# Reading an antibody interface with superoxide dismutase

Our starting design is an antibody Fv, a pair of heavy-chain and light-chain variable domains, modelled against superoxide dismutase.

Target: MKILCLDRPLPGATLEKYQPHLLDEVRHTWQAYKNGVVRDIYFRQDRPGVAIFLECASTDEALKALADLPLVKAGLLEFEAIPLGPFVNWELLFAPTNR

Starting design: VH: QVQLVQSGAEVKKPGASVKVSCKGSGYIFLFYSIHWVRQAPGQRLEWIGEIRNASGETKYNQKFKGRVTLTVDISASTAYMELSSLRSEDTAVYYCARMLVGYQWVLDIWGQGTLVTVSS VL: DVVMTQSPLSLPVTPGEPASISCRSSQSLLSLYGQNGLNWYLQKPGQSPQLLIYGASWRYSGVPDRFSGSGSGTDFTLKISRVEAEDVGVYYCMQTYQLPYTFGQGTKVEIK

The predicted pose of the binder on its target:
């Protein structure tokens, strides 16, 4: 199941709290990409933060996988998980014209 | 201690160029972008542009496009701003400031400023 | 470009009294799940700007709790609950919602 995960920055006293975790965050994300859990990750251009596409069985599994991220463990970010299905209306391109 | 240290004051004639340096220390330089902001006497602060330290990718305020060039030397943890075809209205204090790439859009640490005086 | 308008432009204060500075943007700075793209700076005499508030209301590390930010969308306020002598300088709002980033005119706070 494809799951879109969007971060929410938590109120922090200091932006410098990100820096100690950033290299480990990238390494963790890379391993999750290599093992097929992370499919894509982007920095958002409409606001600060990331959009992550995961392949998981459920939103609970997605949030559990993201809970291991150093920035989540440090209390700097939390995630919203949005389960996605296929765009089934592609099927309409192949439907008989008299339906 | 996180610092951005800028090069010293410059006096230039109209039509010349100036290159201001901004050296970062006490933090991981590659995690940030460097932004340049100027303040002419009696004027509001004005954003010039940014450079991403890891890639050298730049974004410029349209007002300065064609006259400003931002560069970075990763090995020296130093960003540079070059402003060409100087005019008297370019007389200002020029600041560098850092922004954490991607996770927050805020200039949290600023350099001390560099006075550039353009006079004939 | 997003135009940032501060008021007042000059604010003489008596130490120990509150101060309030308004900032208005020509368009909304609110993202749905992010911070408002609105930051507050203090430039003390002879110094570079220093960050006070980001995301409209989040205090930067080491900033005294007498400073608070509020507002959303187009209308923002910086409050100083009890002004101290060290709070003298020019206050700027800055939007980081949309390029080019833009600043307010500044509000000069000085002791009466």

Every structure and binding outcome here is a computed prediction, not a measurement. Numbering runs sequentially along each chain rather than following an antibody scheme.

How does the antibody sit? Its third heavy-chain loop, CDR-H3, supplies much of the contact. There, Tyr103 nestles among target Tyr18, Leu22, Phe43, Val50, Leu71 and Leu77, Gly102 hydrogen-bonds backbone to backbone with target Gly49, and Trp105 lies along the target loop from Gln45 to Pro48. The light chain reaches target Leu15, Arg47 and the stretch from Pro9 to Pro11.

Each design is built from, and compared with, the best so far: the current lead.

## Heavy-chain Gln104Ile

Tighter or looser binding after heavy-chain Gln104Ile?

Result: Tighter, as predicted, and this design becomes the current lead.

Glutamine touches target Leu15 and hydrogen-bonds to Tyr18. Isoleucine gives up that bond but packs against both, suggesting that this helical patch prefers a nonpolar partner. Other contacts shift too, including a new hydrogen bond from heavy-chain Lys59 to target Gln45.

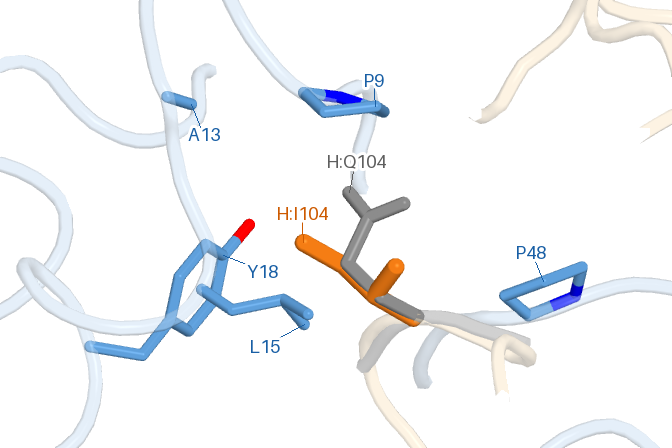
Heavy-chain Gln104Ile, old side chain gray and new orange, with target residues including Leu15 and Tyr18 in blue. These views use one predicted model apiece and draw its polar contacts as dashes; the text follows the consensus of the predictions, so the two can differ.

## Heavy-chain Phe31Leu

How would you rate heavy-chain Phe31Leu: helps, hurts, or neutral?

Result: Neutral for predicted binding, so the current lead stays.

Phenylalanine rests on target Leu22 and Leu23, while leucine reaches only Leu22. The Leu23 contact apparently adds little.

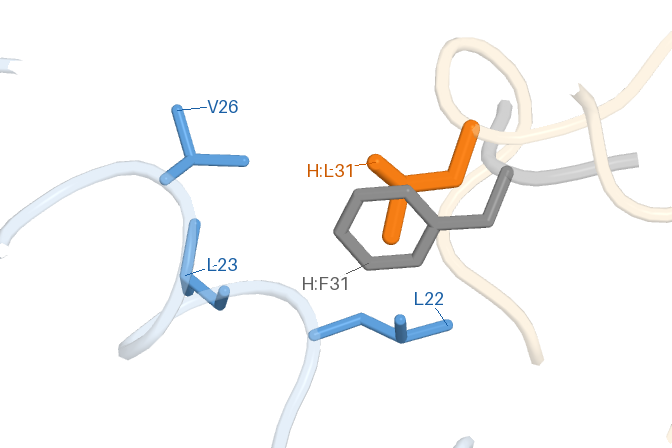
Heavy-chain Phe31Leu beside target Leu22, Leu23 and Val26.

## Heavy-chain Phe31Trp

A quick check on heavy-chain Phe31Trp: gain, loss, or wash?

Result: A predicted loss, and we set it aside.

Tryptophan meets target Leu22 and Leu23 just as phenylalanine does, so the contacts do not explain the drop. Perhaps the larger ring fits less comfortably.

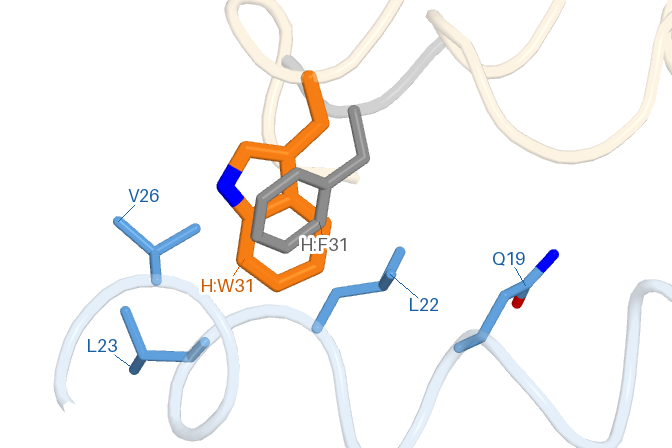
Heavy-chain Phe31Trp beside target Gln19, Leu22 and Leu23.

## Light-chain Ser31Tyr

Does light-chain Ser31Tyr outperform the current lead in binding the target?

Result: Yes, it is predicted to, and we carry it forward.

Serine in this CDR-L1 position touches only target Arg47, whereas tyrosine also covers Pro48. Aromatic rings sit well against proline, which plausibly explains the gain.

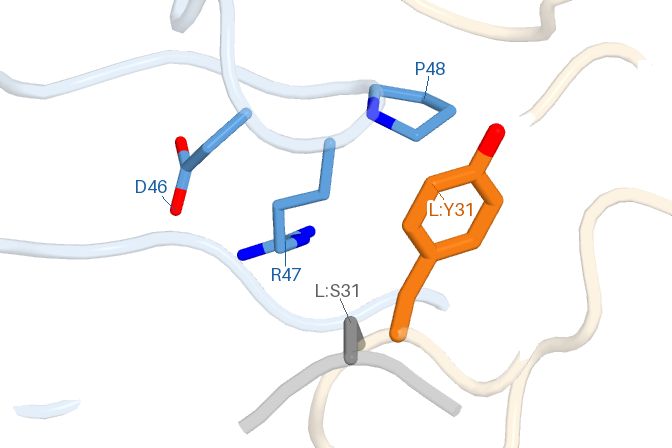
Light-chain Ser31Tyr with target Asp46, Arg47 and Pro48.

## Light-chain Tyr33Asn

In the model, does light-chain Tyr33Asn tighten or loosen the complex?

Result: Neither; modelled binding is about the same, and tyrosine stays.

Tyrosine contacts target Arg8 and Arg47 and hydrogen-bonds to Glu80. Asparagine keeps only the Arg47 contact, so the others seem dispensable.

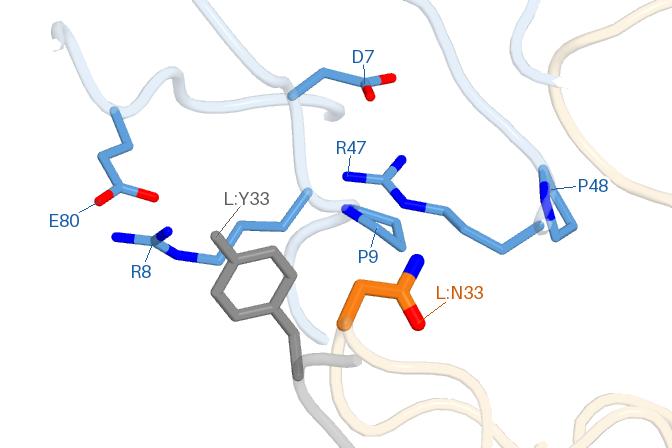
Light-chain Tyr33Asn with target Arg8, Arg47 and Glu80.

## Heavy-chain Trp105Ile

Should we expect tighter or looser binding after heavy-chain Trp105Ile?

Result: Looser, by prediction, so we keep tryptophan.

Its broad ring spans target Gln45, Asp46, Arg47 and Pro48, while isoleucine reaches only Pro48. Heavy-chain Lys59 also loses its bond to target Gln45, and heavy-chain Tyr103 leaves target Leu77. Being nonpolar is probably insufficient without that breadth.

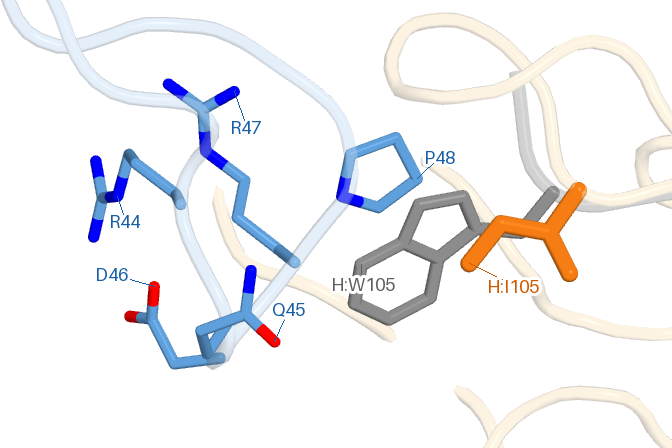
Heavy-chain Trp105Ile along target residues Arg44 to Pro48.

## Light-chain Leu32Asp

Does light-chain Leu32Asp help, hurt, or make no difference?

Result: It helps predicted binding greatly and becomes the current lead.

Leucine only grazes target Arg47, but aspartate forms a salt bridge with it. Pairing that positive charge with a negative one is the likely source of the large gain.

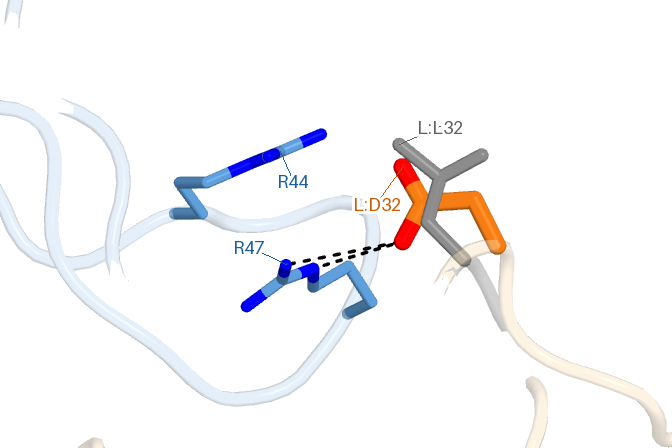
Light-chain Leu32Asp with target Arg44 and Arg47.

## Heavy-chain Trp105Ile and light-chain Asp32Ser

Take heavy-chain Trp105Ile with light-chain Asp32Ser: gain, loss, or wash?

Result: A large predicted loss, and neither is kept.

Isoleucine again holds only Pro48 of the target loop, and serine gives up the salt bridge to target Arg47 without finding another stable contact. Trp105Ile alone hurts an earlier lead, so the steeper fall here probably reflects both substitutions.

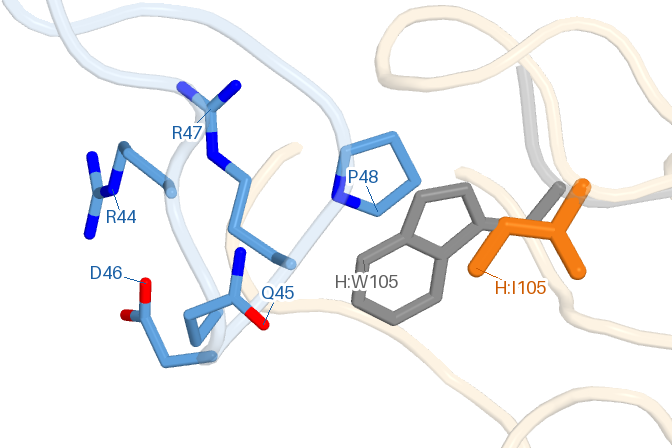
Heavy-chain Trp105Ile beside target Gln45, Asp46, Arg47 and Pro48.

## Heavy-chain Trp105Leu and light-chain Tyr54Leu

Is it fair to say that heavy-chain Trp105Leu with light-chain Tyr54Leu outperforms the current lead?

Result: No; predicted binding is far weaker, and both are dropped.

Heavy-chain Leu105 retains only target Pro48. In the light-chain framework, Tyr54 contacts target Thr14 and Leu15 and hydrogen-bonds to the Leu15 backbone, whereas leucine, lacking a hydroxyl, merely brushes Leu15. We cannot apportion the damage between them.

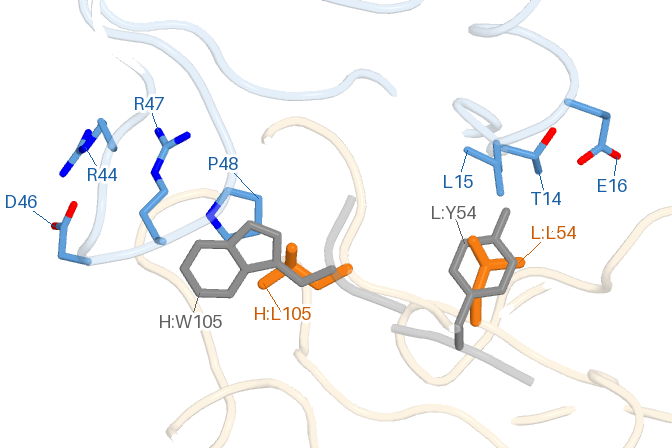
Heavy-chain Trp105Leu and light-chain Tyr54Leu with target Thr14, Leu15, Arg47 and Pro48.

## Heavy-chain Tyr32Gly

Does heavy-chain Tyr32Gly tighten or loosen the modelled complex?

Result: It loosens the modelled complex, so tyrosine stays.

Tyrosine hydrogen-bonds to target Gln19, while glycine makes no lasting contact. Among other shifts, heavy-chain Leu100 trades target Leu15 and Leu22 for Gln19, so the tyrosine may also support neighbouring packing.

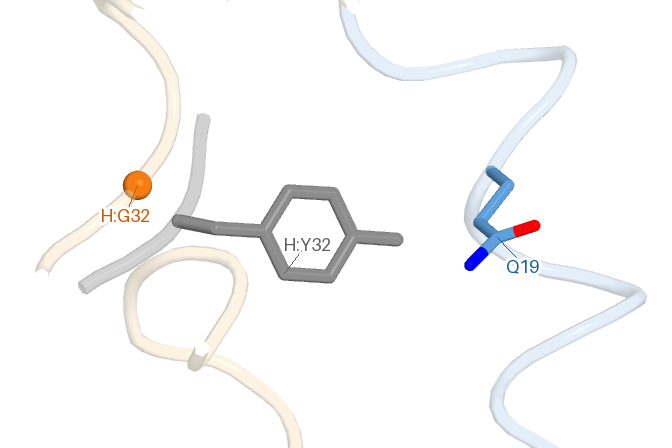
Heavy-chain Tyr32Gly with target Gln19.

## Light-chain Tyr33Glu and Tyr60Phe

Tighter or looser after light-chain Tyr33Glu and Tyr60Phe together?

Result: Looser in the prediction, and the current lead stands.

Tyr33 lies against target Arg8, Pro9 and Arg47, but glutamate settles on none of them, despite its complementary charge. Position 60 exchanges a glancing touch on target Leu15 for contact with Glu16. Neither substitution is tested alone, so the cause remains open.

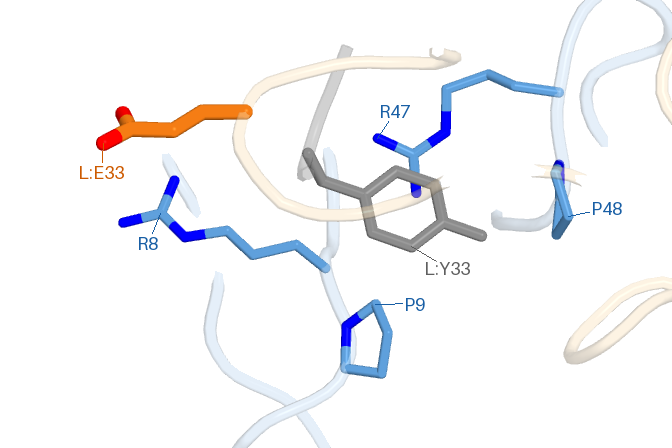
Light-chain Tyr33Glu with target Arg8, Pro9 and Arg47.

## Heavy-chain Phe31Leu and light-chain Trp58Thr

Rate heavy-chain Phe31Leu with light-chain Trp58Thr: helps, hurts, or neutral?

Result: The pair helps predicted binding, and both join the current lead.

Leucine again keeps target Leu22 and releases Leu23. Tryptophan covers target Pro11, Gly12 and Thr14, whereas threonine scarcely reaches Thr14. These shrinking contacts do not explain the gain. The earlier neutral result for Phe31Leu hints at Trp58Thr, but no design isolates it.

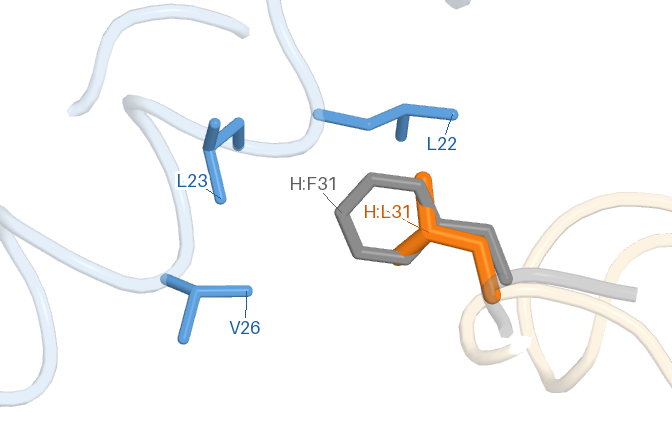
Heavy-chain Phe31Leu with target Leu22, Leu23 and Val26.

## Heavy-chain Trp105Arg and light-chain Tyr33Glu

What about heavy-chain Trp105Arg with light-chain Tyr33Glu: gain, loss, or wash?

Result: A predicted loss, so neither goes forward.

Arginine keeps target Arg47 and Pro48 and hydrogen-bonds to the Gln45 backbone, but loses tryptophan's packing against Gln45 and Asp46. Glutamate leaves target Pro9 and this time forms a salt bridge with Arg47. The new polar bonds apparently cannot repay the lost aromatic surface.

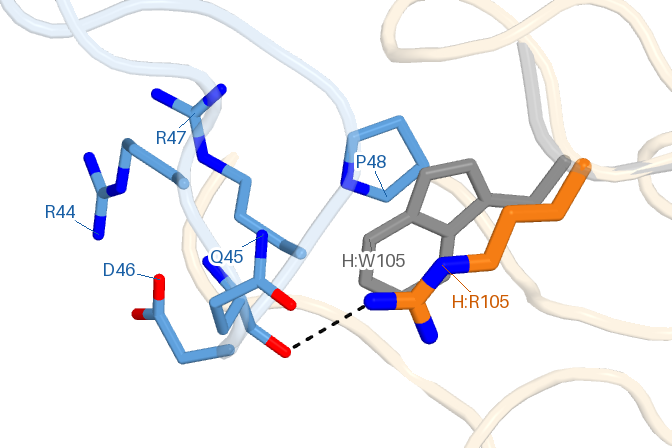
Heavy-chain Trp105Arg along target residues Arg44 to Pro48.

## Heavy-chain Gly102Trp

Would you expect heavy-chain Gly102Trp to outperform the current lead?

Result: It underperforms in the model, and glycine stays.

Tryptophan reaches target Leu22, Glu25, Val26, Phe43 and Val50, but the backbone bond to Gly49 disappears. Heavy-chain Tyr103 also loses target Leu22 and Phe43, suggesting that the new ring competes with its neighbour for space.

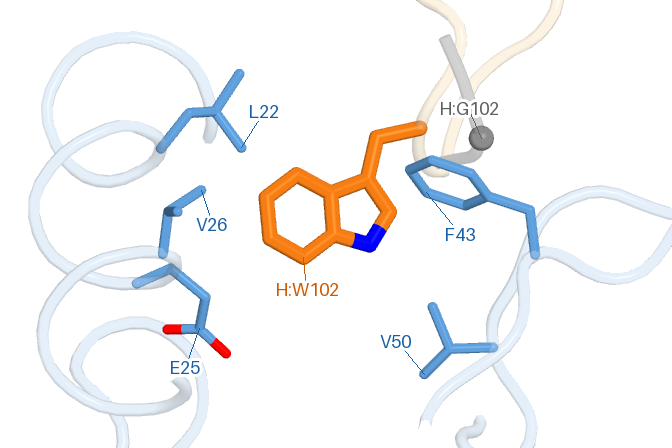
Heavy-chain Gly102Trp with target Leu22, Glu25, Phe43 and Val50.

## Light-chain Tyr33Met

In the model, does light-chain Tyr33Met tighten or loosen the complex?

Result: Neither; predicted binding is on par, and the current lead stays.

Methionine keeps target Pro9 and Arg47 and exchanges Arg8 for Pro48. Light-chain Asp32 gains a salt bridge to target Arg44 but also approaches the like-charged Asp46, effects that may cancel.

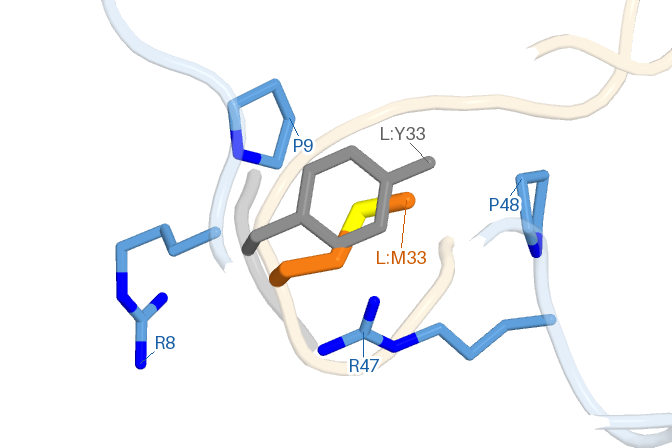
Light-chain Tyr33Met with target Arg8, Pro9, Arg47 and Pro48.

## Heavy-chain Trp105Asp

Tighter or looser binding after heavy-chain Trp105Asp?

Result: Looser, the model predicts, so tryptophan remains.

Of the target stretch from Gln45 to Pro48, aspartate touches only Pro48 and forms no salt bridge with Arg47. This position seems to need coverage more than charge.

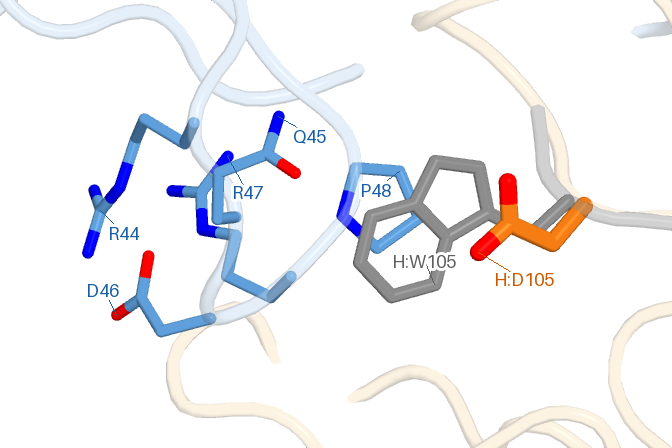
Heavy-chain Trp105Asp along target residues Arg44 to Pro48.

## Heavy-chain Arg52Trp

Is heavy-chain Arg52Trp helpful, harmful, or neutral?

Result: Neutral for predicted binding, and it is not adopted.

Arginine in CDR-H2 hardly meets target Gln45, while tryptophan rests against both Phe43 and Gln45. The contacts leave unexplained why the extra packing earns nothing.

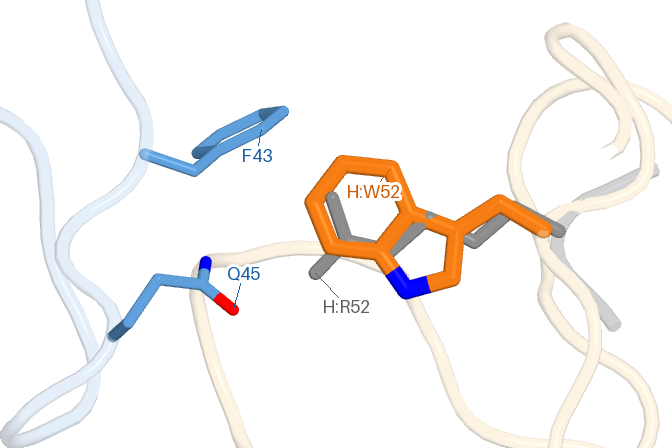
Heavy-chain Arg52Trp with target Phe43 and Gln45.

## Heavy-chain Leu100Phe

A quick check on heavy-chain Leu100Phe: gain, loss, or wash?

Result: A predicted loss, so leucine stays.

Leucine bridges target Leu15 and Leu22, whereas phenylalanine holds only Leu22. A branched side chain may fit between them better than a flat ring.

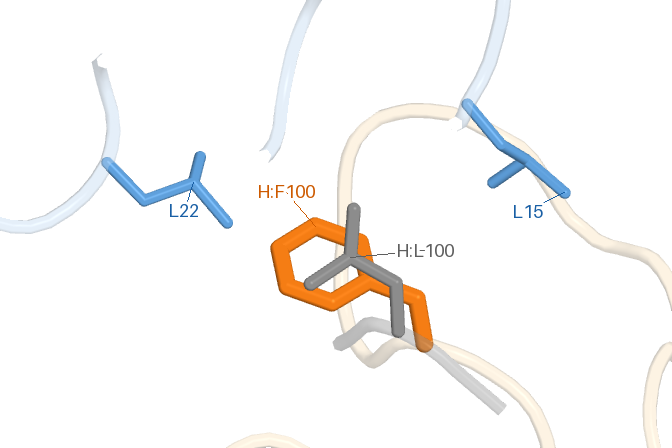
Heavy-chain Leu100Phe with target Leu15 and Leu22.

## What does this target want from a binder?

The best design overall carries heavy-chain Phe31Leu and Gln104Ile with light-chain Ser31Tyr, Leu32Asp and Trp58Thr. It is predicted to bind far better than the start, and its interface is modelled with confidence.

Final design: VH: QVQLVQSGAEVKKPGASVKVSCKGSGYIFLLYSIHWVRQAPGQRLEWIGEIRNASGETKYNQKFKGRVTLTVDISASTAYMELSSLRSEDTAVYYCARMLVGYIWVLDIWGQGTLVTVSS VL: DVVMTQSPLSLPVTPGEPASISCRSSQSLLYDYGQNGLNWYLQKPGQSPQLLIYGASTRYSGVPDRFSGSGSGTDFTLKISRVEAEDVGVYYCMQTYQLPYTFGQGTKVEIK

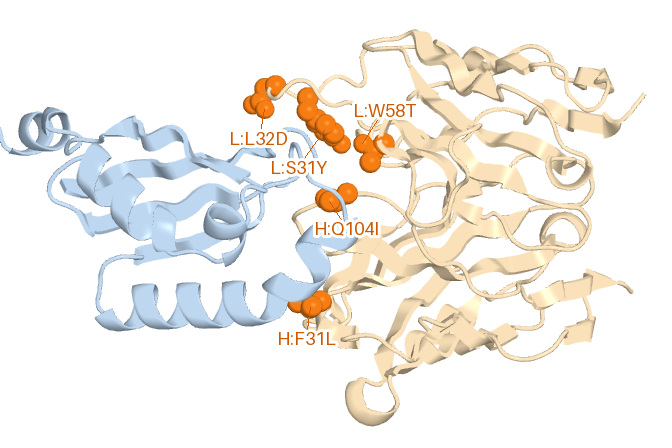
The whole final complex, target pale blue and binder pale orange, with side chains that differ from the start as orange spheres.

The predictions favor a largely nonpolar heavy-chain CDR-H3: Leu100 and Ile104 against the target's helical patch of Leu15, Tyr18 and Leu22, a compact Gly102 bonded to target Gly49, and a broad Trp105 across the Gln45 to Pro48 loop. Heavy-chain Tyr103 looks central from its contacts, though it is never varied.

Around that core, they favor a negative charge at light-chain position 32 facing target Arg47, an aromatic ring at light-chain position 31 over target Pro48, and heavy-chain Tyr32 bonded to target Gln19. Light-chain Tyr54 may be worth preserving, although it changes only in a pair. There is more freedom at light-chain position 33, which tolerates asparagine or methionine, and at heavy-chain position 52, which tolerates tryptophan.

On the heavy chain, the predictions argue against replacing Trp105, reducing Tyr32 to glycine, or placing tryptophan at position 31 or 102 or phenylalanine at 100. They favor side chains that match the local shape and charge over those that simply add contact.